# Antibody edits at the Myb-like domain of a yeast termination factor

The target is the Myb-like domain of the RNA polymerase I termination factor from Saccharomyces cerevisiae.

Target sequence: KFTPSEENALDQFIEEYMKIRGLDRRQMCERIWSTDGVIRDGFWANISKVLPYRTRSSIYKHIRRKY

Starting antibody Fv, with heavy and light chains each numbered sequentially: VH: EVQLVESGGGLVQPGGSLRLSCAASGFNFYLAPYNWVRQAPGKGLEWVGQIYPETYSYTTHYAESVKGRFTISRDDSKNSLYLQMNSLKTEDTAVYYCARFVFHIKAFDYWGQGTTVTVSS VL: DIVMTQTPLSLSVTPGQPASISCKSSQSLLDSNGINHLNWVLQKPGQSPQRLIYEASNRFSGVPDRFSGSGSGTDFTLKISRVEAEDVGVYYCMQSIKLTTFGQGTKLEIK

All structures and binding effects described here are computed predictions, not measurements.

## Heavy CDR2 and target residues K49 to Y53

The first edit, heavy Y56V, replaces a tyrosine that lies against target K49 and P52 and hydrogen-bonds to the K49 backbone. With this edit, predicted affinity falls far below that of the parent sequence, meaning the best design so far. No reliable bound structure emerges. Valine probably falls short because it has neither the ring's reach nor its hydroxyl.

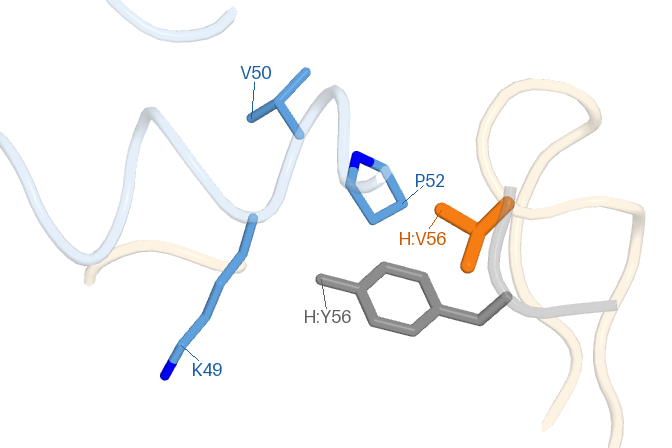
Heavy Y56V beside target K49, V50 and P52, with the old side chain gray, the new one orange and target residues blue. Dashes in these pictures mark polar contacts in a single prediction; a bond that most other predictions lack is treated as absent in the text.

Heavy T55W alters the neighboring threonine, which rests on target P52 and Y53. Placed in the parent sequence, it shifts predicted binding sharply for the worse. The complex cannot be modelled with confidence, and tryptophan may simply be too large for the site.

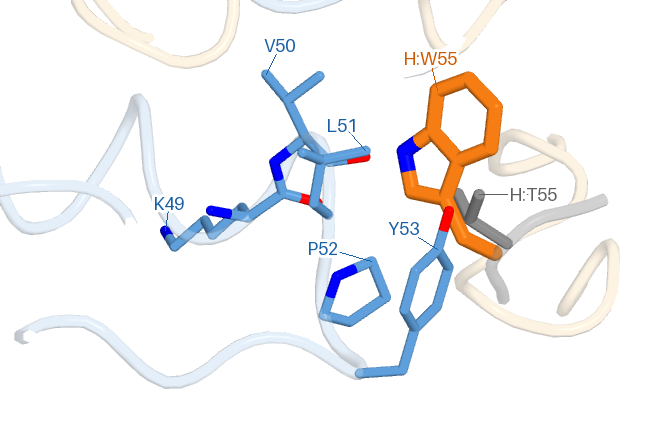
Heavy T55W with target residues K49 through Y53.

Heavy T55L puts leucine at the same contact with target P52 and Y53. Owing to this edit, the complex is predicted to weaken. Leucine touches target L51 and P52, and its backbone hydrogen-bonds to Y53. Heavy F27 and N28 gain contacts, while heavy H104 loses some with target I20 and R21. The longer side chain seems to fit only by shifting the antibody.

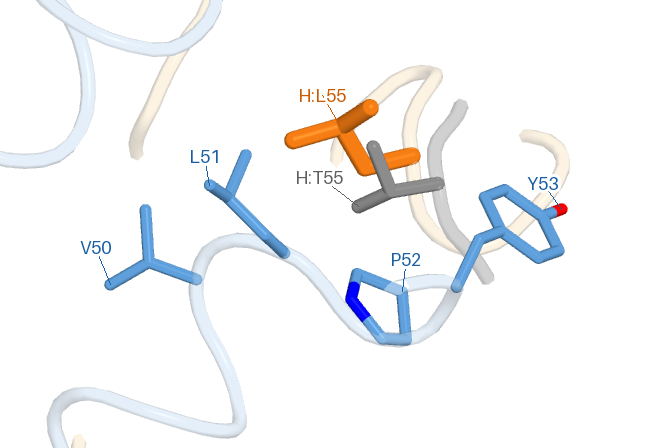
Heavy T55L with target V50, L51, P52 and Y53.

## Heavy CDR3, its neighboring loops and the target helices

The next variant combines heavy N28T, R100H and V102F with light I35R. In the parent sequence, heavy N28 touches target Q12, heavy R100 forms a salt bridge with target E16, heavy V102 meets target I20, and light I35 meets target D41. Together, the edits severely compromise predicted affinity and leave the docking uncertain. Losing the salt bridge is a plausible cause, but no single edit can be blamed.

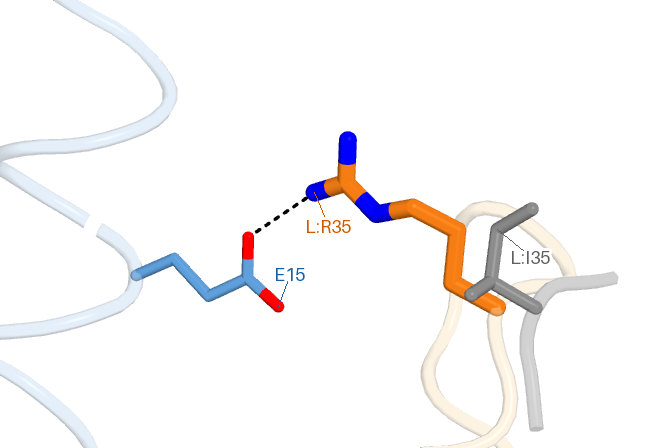
Light I35R and target E15, with the parent antibody overlaid on the variant's pose.

Heavy H104F replaces a histidine that sits among target F13, Y17, I20, R21 and N46 and hydrogen-bonds to R21. In this variant, predicted affinity rises far above that of the parent sequence. Phenylalanine gives up the bonds to R21 and nestles against target F13, E16, Y17, I20 and N46, while heavy F103 gains contact with target F13, N46 and V50. This largely hydrophobic patch apparently suits a nonpolar ring better than a polar one. The edit is carried forward.

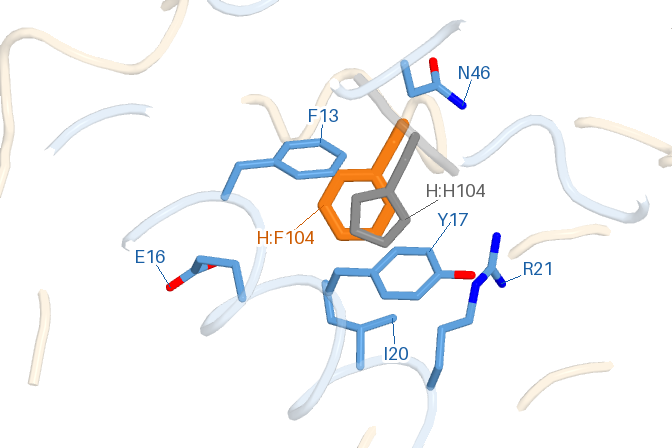
Heavy H104F among target F13, E16, Y17, I20, R21 and N46.

Heavy F27D, F104S and I105W come together with light E55D. Beforehand, heavy F27 grazes target Q12, heavy F104 occupies the hydrophobic patch, heavy I105 leans on target I20, and light E55 pairs with target R21. Introduced into the parent sequence, the set makes computed binding much less favorable. No dependable pose results. Removing the ring at heavy 104 is probably costly, although the other edits may contribute.

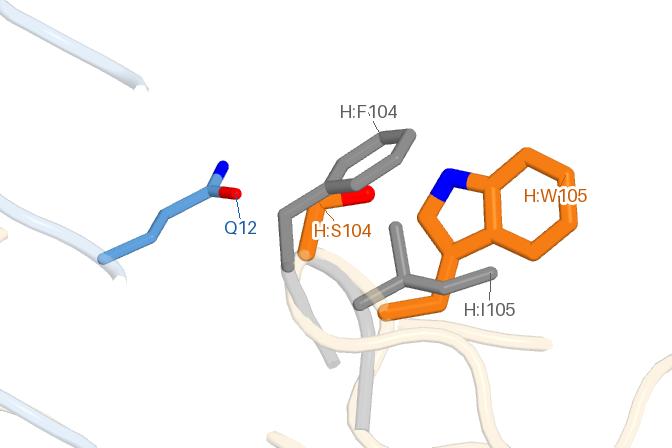
Heavy F104S and I105W with target Q12, the parent antibody superimposed on the variant's pose.

Light N33Y enlarges a residue that only brushes target R40, D41 and G42. With it, the complex is expected to stay about as stable as before. Tyrosine settles against those loop residues, but heavy T55 loses target P52, and heavy F103 loses target F13 and N46. The gains and losses may cancel, and the edit is not kept.

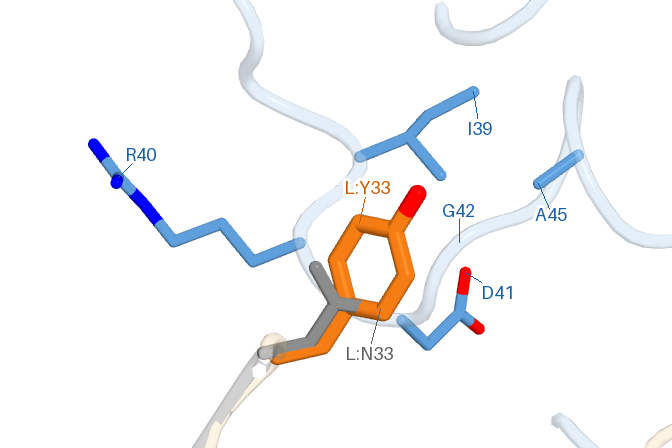
Light N33Y beside target I39, R40, D41, G42 and A45.

Another variant joins heavy N28T and Y30S to light L30V and L99G. In the parent sequence, heavy N28 and Y30 hydrogen-bond to target Q12 and N8 respectively, while neither light-chain leucine has a lasting contact. These edits largely spare predicted affinity, and the parent sequence stays. Heavy T28 just skims Q12, the other new residues make no persistent contact, and light N33 moves against target R40. The two hydrogen bonds thus appear dispensable.

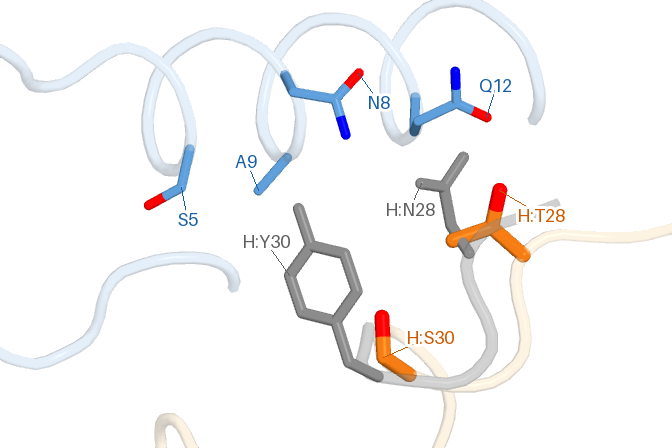
Heavy N28T and Y30S with target S5, N8, A9 and Q12.

Heavy F103T removes a ring that contacts target F13, N46, K49 and V50. The variant's predicted affinity decreases relative to the parent sequence. Threonine makes only a hydrogen bond to N46, and among other rearrangements heavy Y56 loses its hold on target P52 and the K49 backbone. A small polar group seemingly cannot replace the ring's broad nonpolar surface.

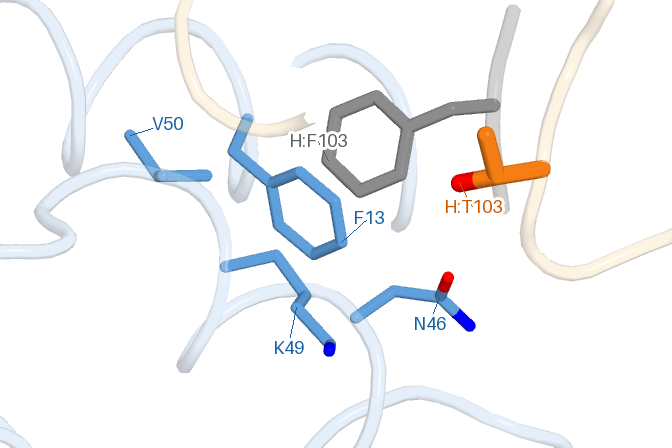
Heavy F103T with target F13, N46, K49 and V50.

Heavy F103W instead enlarges the ring facing those same target residues. Placed in the parent sequence, it shifts predicted binding unfavorably. Tryptophan keeps target K49 and V50 but misses F13 and N46. Taken with the threonine result, this suggests that the site selects for phenylalanine's size and shape.

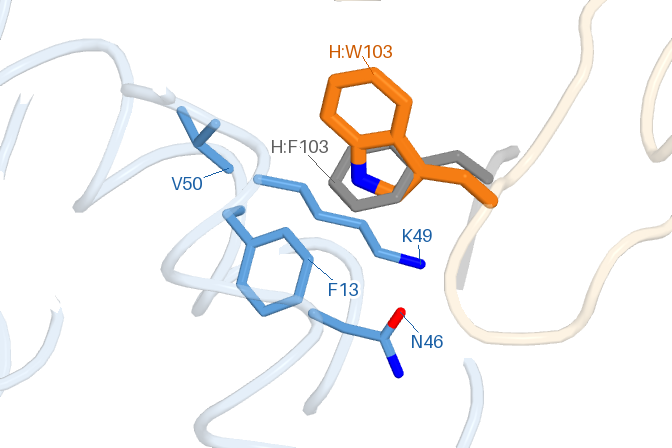
Heavy F103W with target F13, N46, K49 and V50.

## Contacts around the hydrophobic patch

Heavy T55V returns to the threonine on target P52 and Y53, exchanging its hydroxyl for a methyl group. Owing to this edit, the modelled complex strengthens slightly. Valine keeps both contacts. It probably offers them a more hydrophobic surface without the added bulk of leucine or tryptophan. The edit joins heavy H104F in the parent sequence.

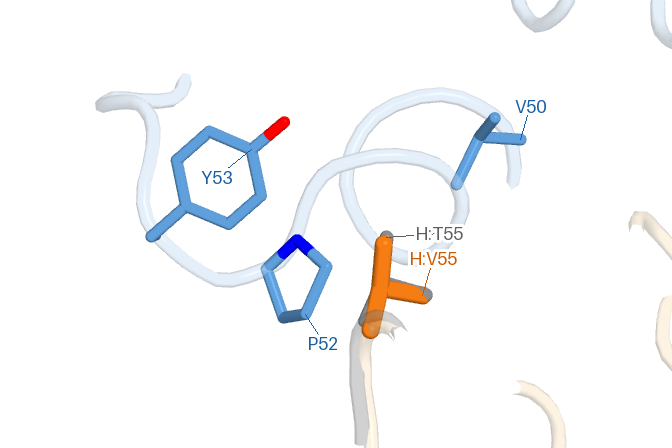
Heavy T55V beside target V50, P52 and Y53.

Heavy Y30S, now alone, removes the tyrosine that hydrogen-bonds to target N8. The edit has little effect on predicted affinity and is not retained. Serine finds no steady partner, and heavy N28 lets go of target Q12. These polar contacts may be worth little because water can satisfy the same groups.

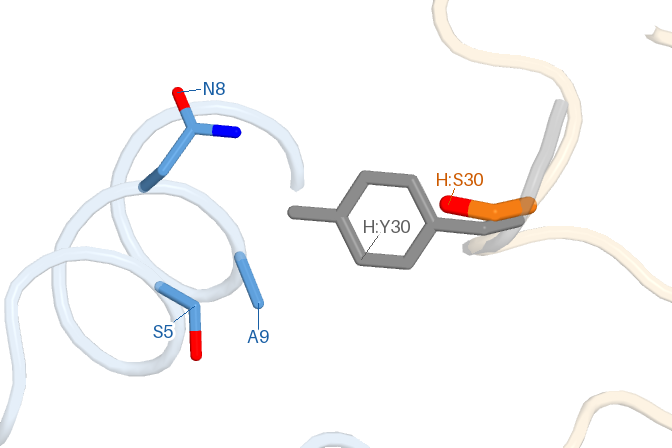
Heavy Y30S with target S5, N8 and A9.

Light N33Y is tried in the updated parent sequence, where the asparagine still only grazes target R40, D41 and G42. The variant roughly matches the parent sequence in predicted affinity and is set aside. Tyrosine rests on D41 and G42, while heavy V102 loses target I20. Again, a gain at the loop may be offset elsewhere.

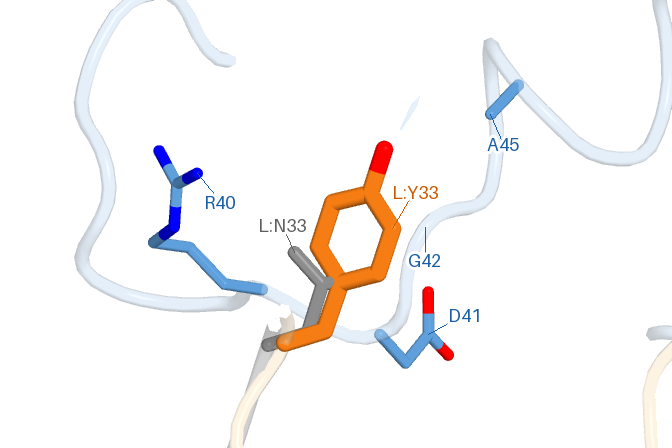
Light N33Y with target R40, D41, G42 and A45.

Light E55T removes the glutamate that forms a salt bridge with target R21. In the parent sequence, this edit turns predicted binding strongly for the worse. The antibody no longer has a trustworthy placement on the target. Threonine is short and uncharged, and since nothing else is edited, the salt bridge is likely an important anchor.

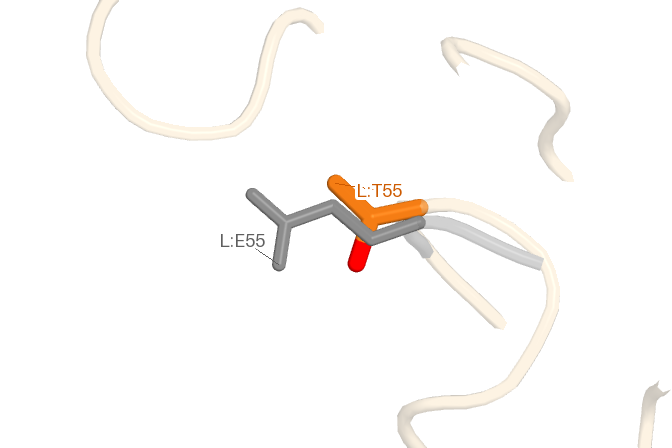
Light E55T, with the parent antibody overlaid on the variant's pose and no target residues drawn.

Light I35K puts a positive charge where isoleucine touches target D41. As a result, the complex is predicted to weaken slightly. Lysine still touches D41 but forms no salt bridge with it, and it lies near the positive target R21. Heavy N28 also loses target Q12. Repulsion from R21 may explain the cost, so one nearby acid is not enough reason to add a base.

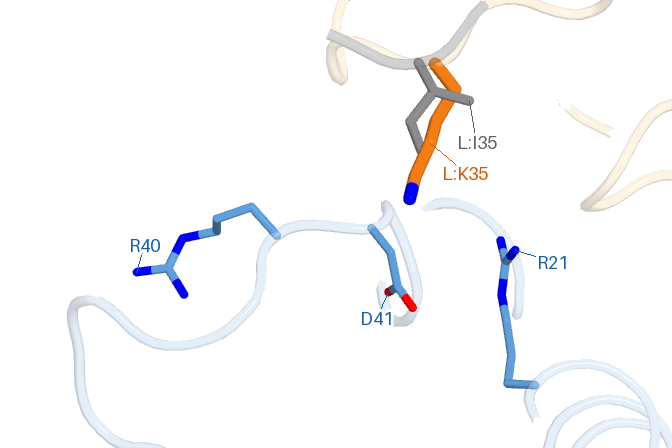
Light I35K with target R21, R40 and D41.

## The CDR1 loops

Heavy N28T, on its own, replaces the asparagine that touches and hydrogen-bonds to target Q12. The edit leaves predicted affinity essentially intact and is not adopted. Threonine makes both interactions too, so either small polar residue seems to serve.

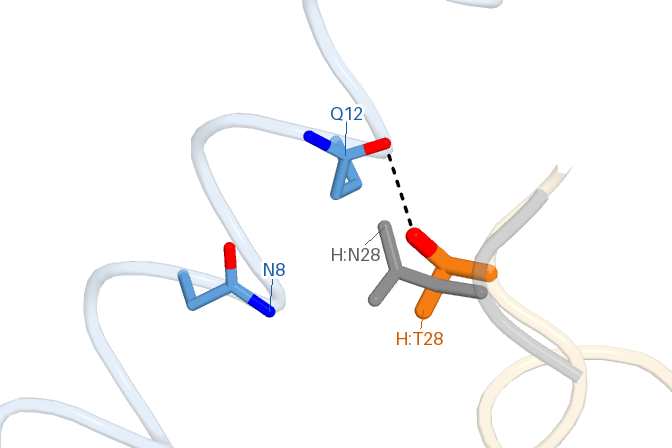
Heavy N28T with target N8 and Q12.

Heavy Y30S, A32H and P33Y are combined with light N33Y. In the parent sequence, heavy Y30 hydrogen-bonds to target N8, heavy A32 and P33 have no stable target contact, and light N33 skims target R40 to G42. Predicted affinity increases with this variant, and all four edits are kept. Light Y33 lies against R40 and G42, none of the new heavy-chain residues steadily touches the target, and heavy N28 loses target Q12.

These contacts do not explain the gain. Heavy Y30S and light N33Y are each neutral alone, so the edits at heavy 32 and 33 may reshape the loop, or the benefit may need the combination.

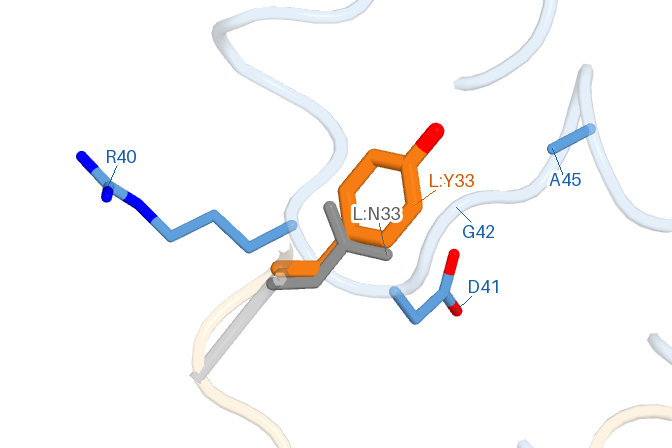
Light N33Y near target R40, D41, G42 and A45.

## The whole interface

The best design overall carries heavy Y30S, A32H, P33Y, T55V and H104F, plus light N33Y. Its interface is modelled with confidence, and its predicted binding is far better than that of the starting antibody.

Final sequence: VH: EVQLVESGGGLVQPGGSLRLSCAASGFNFSLHYYNWVRQAPGKGLEWVGQIYPEVYSYTTHYAESVKGRFTISRDDSKNSLYLQMNSLKTEDTAVYYCARFVFFIKAFDYWGQGTTVTVSS VL: DIVMTQTPLSLSVTPGQPASISCKSSQSLLDSYGINHLNWVLQKPGQSPQRLIYEASNRFSGVPDRFSGSGSGTDFTLKISRVEAEDVGVYYCMQSIKLTTFGQGTKLEIK

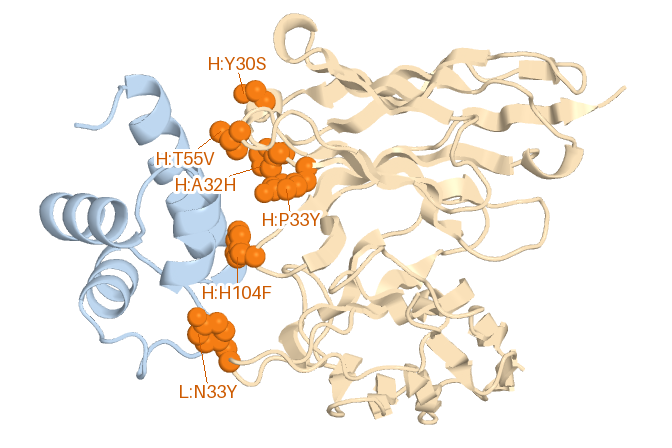
The final complex, with the target pale blue, the antibody pale orange and side chains that differ from the start as orange spheres.

Against this target, the predictions favor a hydrophobic center: phenylalanine at heavy 104 against target F13, Y17 and I20, and another at heavy 103 spanning target F13, N46, K49 and V50. Near target P52, they favor a compact side chain at heavy 55, with valine slightly ahead of threonine, and a tyrosine at heavy 56 that reaches the target K49 backbone. They also favor glutamate at light 55, opposite target R21. The salt bridge from heavy R100 to target E16 and the contacts of heavy V102 and I105 with target I20 persist, though no variant tests these residues singly.

Heavy 28, heavy 30 and light 33 tolerate the substitutions tried. The predictions disfavor bulk at heavy 55, loss of the tyrosine at heavy 56, a small polar residue or larger ring at heavy 103, a polar residue at heavy 104, loss of the acid at light 55 and, more mildly, a positive charge at light 35.